The surface this binder covered on its target, a DUF4265 domain-containing protein from Taibaiella chishuiensis, was a patchwork of strands, loops and helices, with exposed hydrophobic side chains set among charged ones. Every structure and outcome described here came from computation, not from measurement.

The target: MLSLMEQDIISITVYDKRQGLSWEMYVEPLGDNVYRAVENELFSDITIGTEFRTWINKEGQHQVLKILKASPYTTRQFMLSRDVSETQYRALGEEIRKHGGYWQTDMGGIASISLPAGCTMDLDELLRDLKRNRKP

The starting minibinder, 63 residues long: MIEFIDLESMKPNKPPASEDLIIEVIIELTINMAEYPATERDRKKFARNLIILLRRLEKLEKQ

This is the structural model for those sequences.
């Protein structure tokens, strides 16, 4: 039996000492201050699927102590042009999902694309094809 | 006209992006937030990311 409780996604406040800022991060708790990232954040070393241990500072914020398991995905981030159509967005997403990947968009145009390690899809070619198919 | 801006150079473990690229990203994000119906979460992300970008510009000015 994996667990008596449903898998929970919670939000923790993470302080990034390098940036001098904190943010809320969605994670799956694994116990003993160990967490798995369930989404990507811009400017973060922790990408979807990464497992990490934290400690809690005096302000009640989590700080990363150690990476326990690297992400099983290679994650790349792009700012998408406002010229990219909804149809192009859907086509991009379908291709990514077909290869077992995840994608998300934020702030109206930041795409985080996560592909399994060893994936053979040529993401640069796919993005170039979207560029060639833009509407005049 | 650039349809995609690769943000690889913006990762924490990479050499600092150029001033021109940082400014371009700031401009595009600001336009997106002005023209796109944004959630509260998007607005918080935008504010945080803008601070990071501006701090990176400040670091370049010290060089």

The binder laid a short strand alongside the target's Gln77 to Ser81. Its first helix covered the target's Met79 and Met107, and its second reached across to Phe43 and Leu21. Each variant made substitutions in the binder and was compared with the incumbent, the best design so far.

The first variant changed glutamate 3 to tryptophan and leucine 7 to tyrosine, and it ranked lower than the starting design. Both positions kept their backbone hydrogen bonds. The tryptophan traded the target's Arg134 for Asp83 and Val84, while the tyrosine added Leu42 and Met79. The larger rings touched more of the target, so the contacts offered no clear reason for the drop.

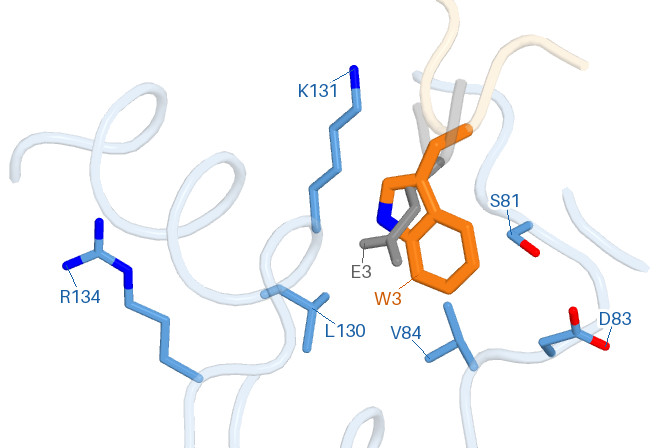
Glutamate 3 to tryptophan near the target's Ser81, Val84 and Lys131, with the old side chain gray, the new one orange and target residues blue. Here and below, any dashes link polar atoms that lie close in one sampled model; the text follows the consensus of the predictions, so the two can differ.

Methionine 1 to asparagine, with methionine 10 to phenylalanine, gave a better predicted binder and became the incumbent. The terminal residue only grazed the target before and after. Loop position 10 stayed against the target's Phe43, where an aromatic partner may have fitted better, though the pairing left the credit uncertain.

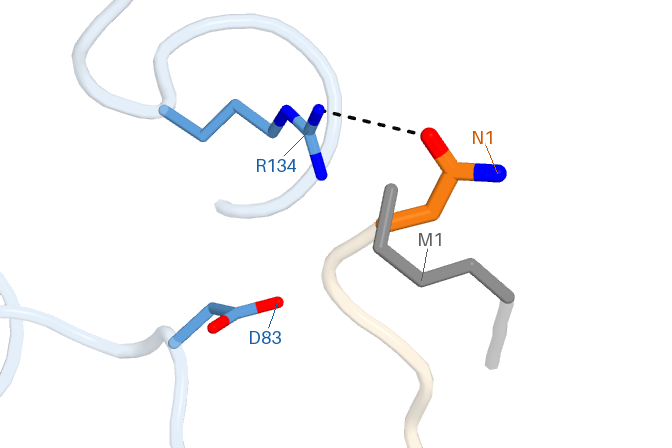
Methionine 1 to asparagine near the target's Asp83 and Arg134, with the old binder laid onto the new pose.

A variant with glutamate 8 to leucine and asparagine 32 to methionine scored below the new incumbent. Position 8 remained peripheral. In the first helix, methionine reached the target's Met79, Arg82 and Gly109 but could not replace asparagine's hydrogen bond to the Gly108 backbone. The binder's Lys11 also lost its bond to the target's Thr75, so lost polar contacts may have outweighed the new packing.

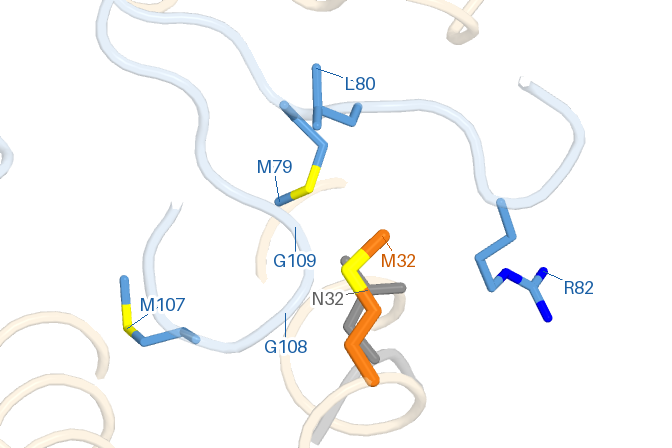
Asparagine 32 to methionine among the target's Met79, Arg82 and Gly108.

Changing glutamate 28 to arginine and tyrosine 36 to valine left the ranking about level, and the incumbent stayed. Position 28 kept its contact with the target's Met79 but lost a salt bridge to Arg82, which suggested that this ion pair mattered little. Position 36 was marginal with either side chain.

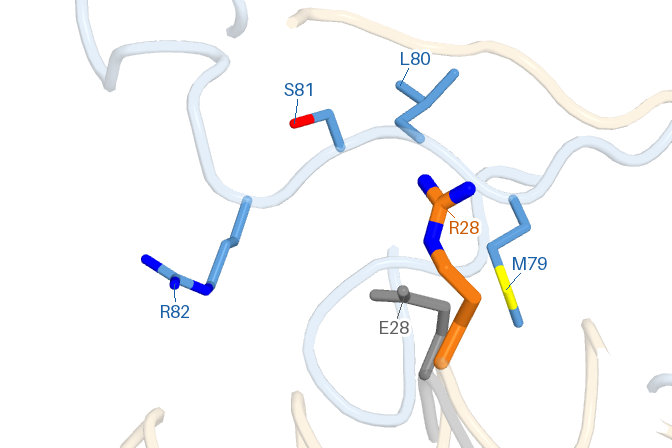
Glutamate 28 to arginine beside the target's Met79 and Arg82.

Leucine 29 to isoleucine and arginine 56 to glutamate were together expected neither to help nor to hurt. Isoleucine still met the target's Met107 and Ile110, and although it let go of Met79, the binder's Leu7 picked that residue up. In the second helix, position 56 left the target's Phe43 at no evident cost.

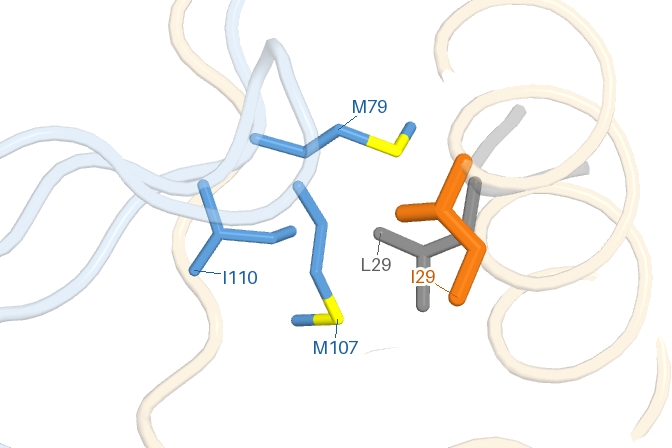
Leucine 29 to isoleucine facing the target's Met79, Met107 and Ile110.

With aspartate 6 to leucine and phenylalanine 46 to serine, the design ranked far lower. On the binder's strand, the aspartate had formed a salt bridge with the target's Arg76 and rested against Phe78, and leucine did neither. Serine all but abandoned the target's Met107, which the phenylalanine had covered. Losing a charge pair and a hydrophobic contact at once plausibly explained the size of the fall.

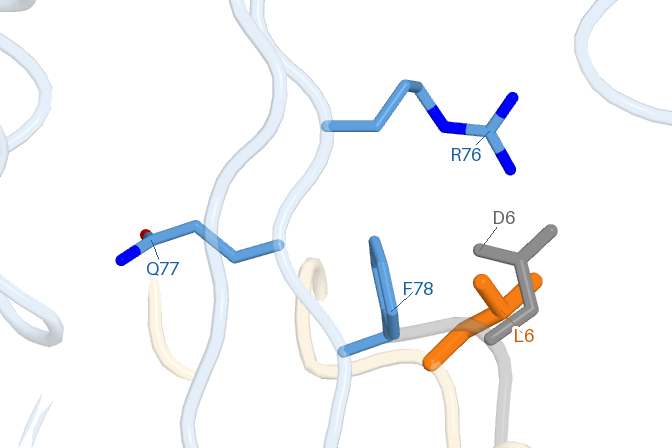
Aspartate 6 to leucine beside the target's Arg76 and Phe78.

Isoleucine 52 to glutamine, combined with arginine 55 to leucine, made a poorer predicted binder. Glutamine gained a hydrogen bond to the target's Ser22 backbone but put a polar group against Leu21 and Phe43. Leucine reached Leu21 while giving up arginine's bond to the Gln19 backbone. The second helix seemed to prefer its original arrangement, hydrophobic at 52 and hydrogen bonding at 55.

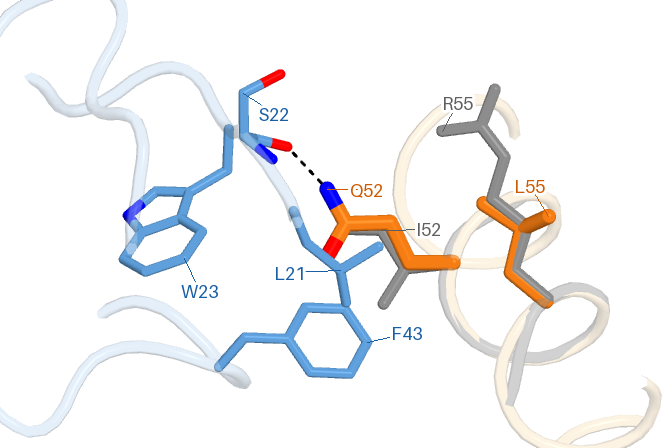
Isoleucine 52 to glutamine and arginine 55 to leucine near the target's Leu21, Ser22 and Phe43, with the old binder laid onto the new pose.

The next variant carried leucine 7 to threonine and lysine 11 to histidine, and it scored below the incumbent. The smaller threonine lost the backbone pairing with the target's Gln77 and the contacts with Phe78 and Ile110. Histidine bonded to the target's Asp45 in place of Thr75. Both changes probably loosened the loop following the binder's strand.

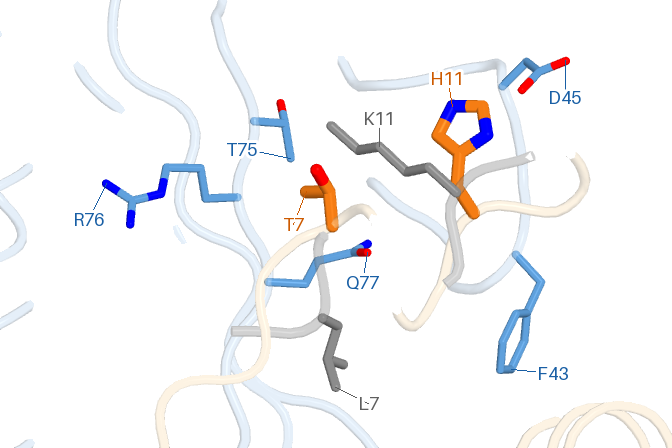
Leucine 7 to threonine and lysine 11 to histidine near the target's Asp45, Thr75 and Gln77, with the old binder laid onto the new pose.

Isoleucine 5 to serine plus arginine 41 to phenylalanine was expected to hurt binding. Serine kept the backbone bond to the target's Met79 but lost the side-chain packing there. In the second helix, phenylalanine stayed against the target's Tyr26 without arginine's salt bridge to Glu39 or its bond to the Glu24 backbone. Either substitution could have been responsible.

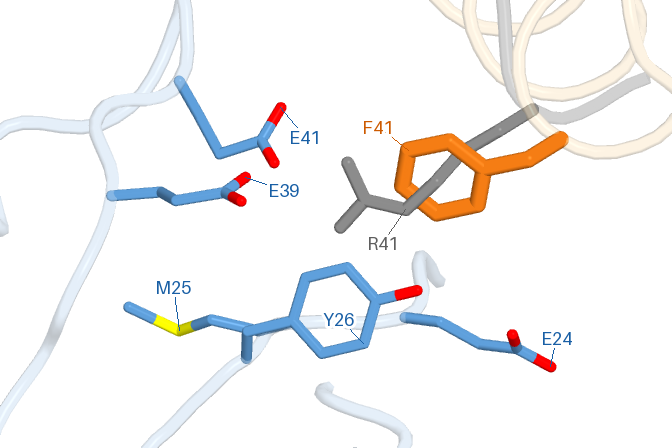
Arginine 41 to phenylalanine near the target's Glu24, Tyr26 and Glu39.

Pairing phenylalanine 46 to valine with arginine 55 to glutamine produced a design that ranked lower. Valine still touched the target's Met107, but the binder's nearby Asp42 lost its hydrogen bond to that residue's backbone. The shorter glutamine no longer bonded to the target's Gln19, a loss shared with the earlier leucine at 55.

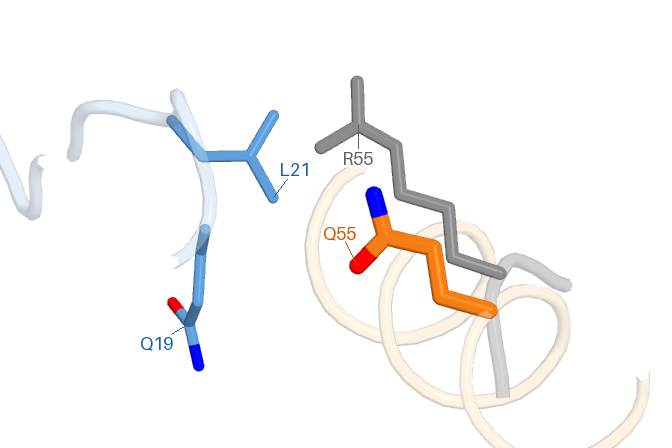
Arginine 55 to glutamine near the target's Gln19 and Leu21.

Aspartate 6 to glutamate and lysine 11 to proline yielded a poorer predicted binder. Glutamate preserved the contacts with the target's Arg76 and Phe78. Proline, which cannot donate a hydrogen bond, lost Thr75 and found no stable partner. That was the more visible damage, though the longer acid could not be cleared.

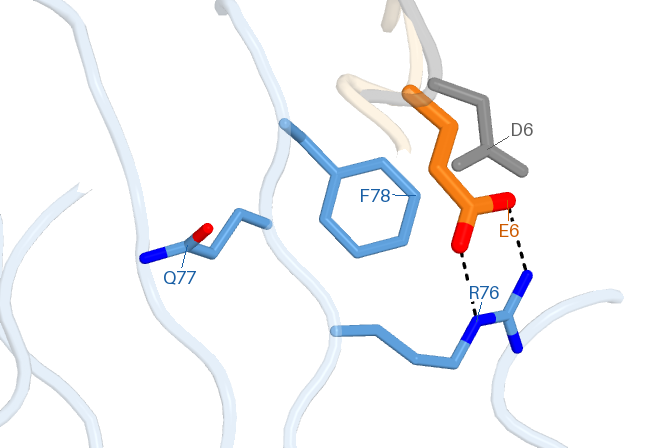
Aspartate 6 to glutamate beside the target's Arg76 and Phe78.

When phenylalanine 4 to leucine accompanied aspartate 6 to methionine, the variant scored below the incumbent. The phenylalanine had occupied a hydrophobic patch formed by the target's Leu80, Val84, Leu127 and Leu130. Leucine gained Phe78 but lost Val84 and Leu130. Methionine lay against the target's Phe78 with no charge to offer Arg76, so both positions may have contributed.

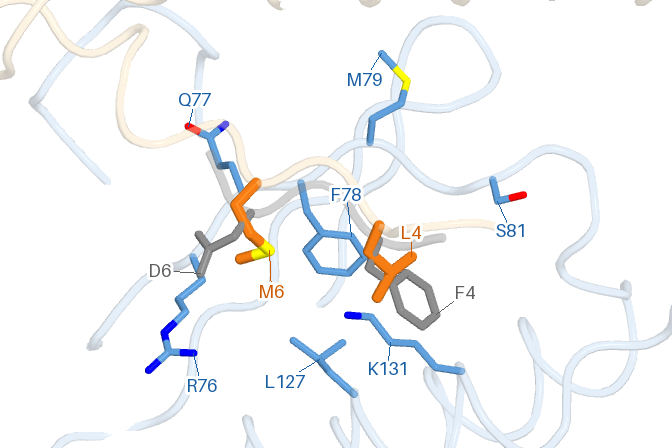
Phenylalanine 4 to leucine and aspartate 6 to methionine near the target's Arg76, Phe78 and Leu127.

Glutamate 35 to aspartate with tyrosine 36 to leucine ranked about the same as the incumbent and was not kept. Where the old residues had only brushed the target, aspartate formed a salt bridge with Arg82 and leucine settled against Gly108. Extra contacts at the end of the first helix apparently counted for little.

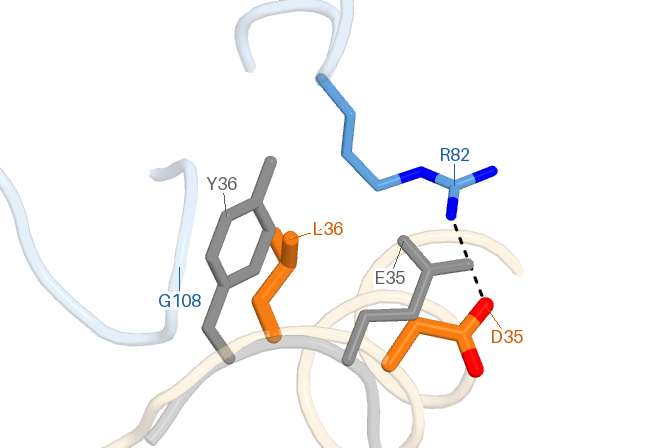
Tyrosine 36 to leucine and glutamate 35 to aspartate near the target's Arg82 and Gly108.

Glutamate 35 to tryptophan and arginine 41 to asparagine scored neither above nor below the incumbent to any real degree. Tryptophan leaned on the target's Arg82, while asparagine lost the bonds to Glu24 and Glu39 and hardly reached Tyr26. Unless the tryptophan compensated, the binder's Arg41 was less important than its contacts implied.

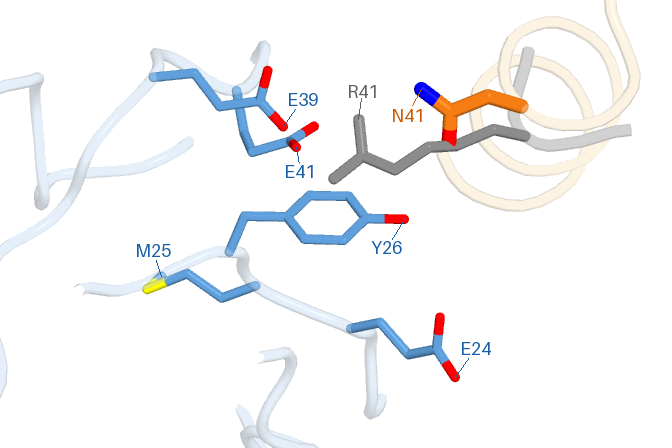
Arginine 41 to asparagine near the target's Glu24, Tyr26 and Glu39.

The combination of lysine 11 to phenylalanine and arginine 41 to histidine was expected to hurt. Phenylalanine lay against the target's Ser44 and Gln77 but could not bond to Thr75. Histidine shed much the same contacts as asparagine had in the previous variant, which made position 11 the likelier cause.

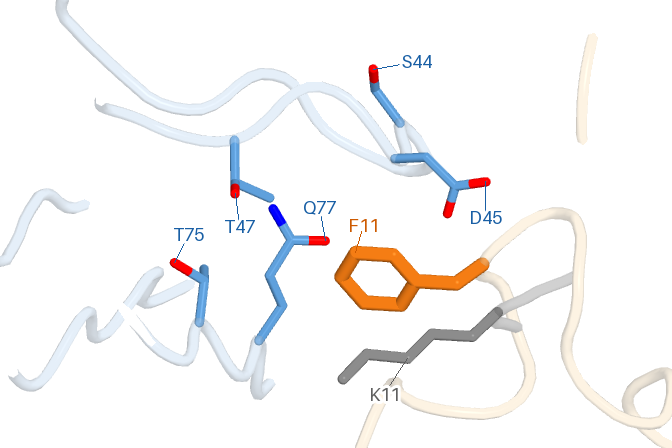
Lysine 11 to phenylalanine near the target's Ser44, Thr75 and Gln77.

Glutamate 3 to glycine and phenylalanine 4 to lysine ranked higher, and this variant became the incumbent. The binder's N-terminus rearranged. Its Ile2 took over the backbone bond to the target's Ser81 from position 3 and occupied much of the phenylalanine's old site, against Val84, Leu127 and Leu130. Lysine paired its backbone with the target's Met79, despite lying near the like-charged Arg82, and the binder's Asn1 reached Leu127 and Arg128. Glycine's flexibility may have allowed the shift, but neither substitution was tried alone.

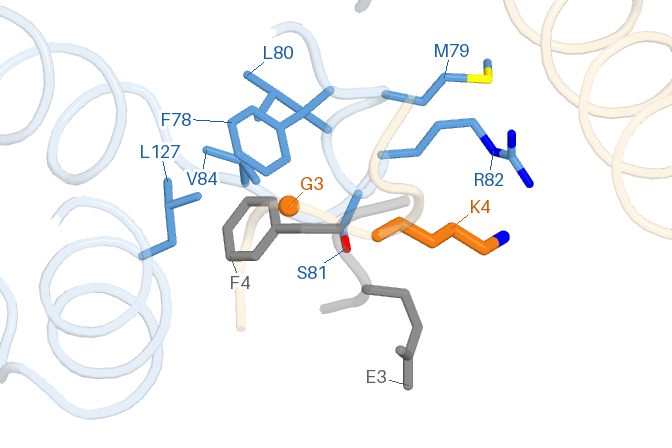
Phenylalanine 4 to lysine and glutamate 3 to glycine along the target's Phe78 to Arg82, with Val84 and Leu127 nearby.

Against this incumbent, serine 9 to glycine and asparagine 49 to leucine made an equally good predicted binder, near enough, and were not adopted. Position 9 had no lasting contact either way. Leucine kept the target's Leu42 and Phe43 and added Met107, but the binder's Leu7 lost Ile110 and its Asn32 lost Gly108, perhaps cancelling any gain.

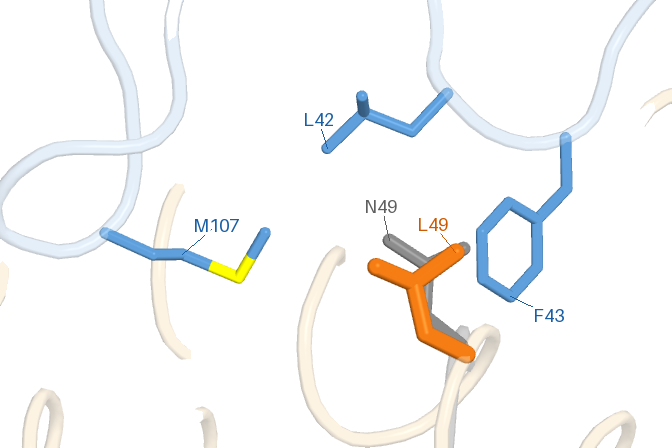
Asparagine 49 to leucine among the target's Leu42, Phe43 and Met107.

Aspartate 6 to glutamate, this time with glutamate 8 to leucine, scored far below the incumbent. The salt bridge to the target's Arg76 survived, and position 8 stayed peripheral. Elsewhere, the binder's Leu7 lost Met79, Lys11 lost Thr75, and Asn32 lost its bond to Arg82. These shifts hinted at a disturbed strand and loop but did not fully explain so large a drop.

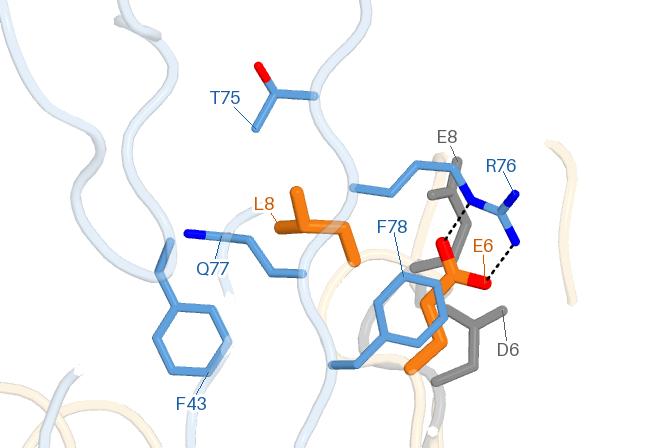
Aspartate 6 to glutamate and glutamate 8 to leucine near the target's Arg76, Gln77 and Phe78.

The best design overall carried methionine 1 to asparagine, glutamate 3 to glycine, phenylalanine 4 to lysine and methionine 10 to phenylalanine. It ranked far higher than the start, and its interface was predicted with confidence.

Its sequence: NIGKIDLESFKPNKPPASEDLIIEVIIELTINMAEYPATERDRKKFARNLIILLRRLEKLEKQ

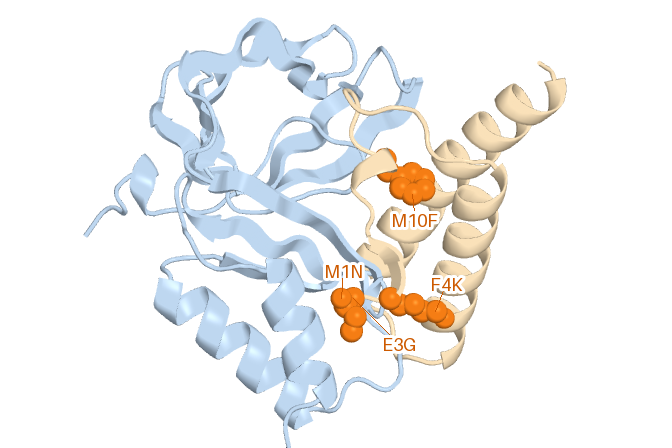
The whole final complex, with the target pale blue, the binder pale orange and side chains that differ from the start as orange spheres.

Because substitutions came in pairs, the lessons for single positions remained inferences. Above all, the predictions favored backbone pairing along the target's Gln77 to Ser81, with a hydrophobic side chain on the Val84, Leu127 and Leu130 patch. The best design supplied that through Ile2, followed by Gly3 and Lys4. Further along, they favored the binder's Ile5 and Leu7 over the target's Met79 and Phe78, Asp6 facing Arg76, Phe10 against Phe43, and Lys11 bonded to the Thr75 backbone.

In the binder's helices, the predictions favored hydrophobic residues at 29 and 46 by the target's Met107 and at 52 by Leu21 and Phe43, with Asn32 and Arg55 bonding to the target's backbone. Positions 28, 35, 36, 49 and 56 appeared tolerant, as did 41 in one pairing. The changes to avoid were small polar residues at hydrophobic contacts and any replacement of the binder's Asp6 or Lys11, since every variant that altered either ranked lower, even when it kept the charge at position 6.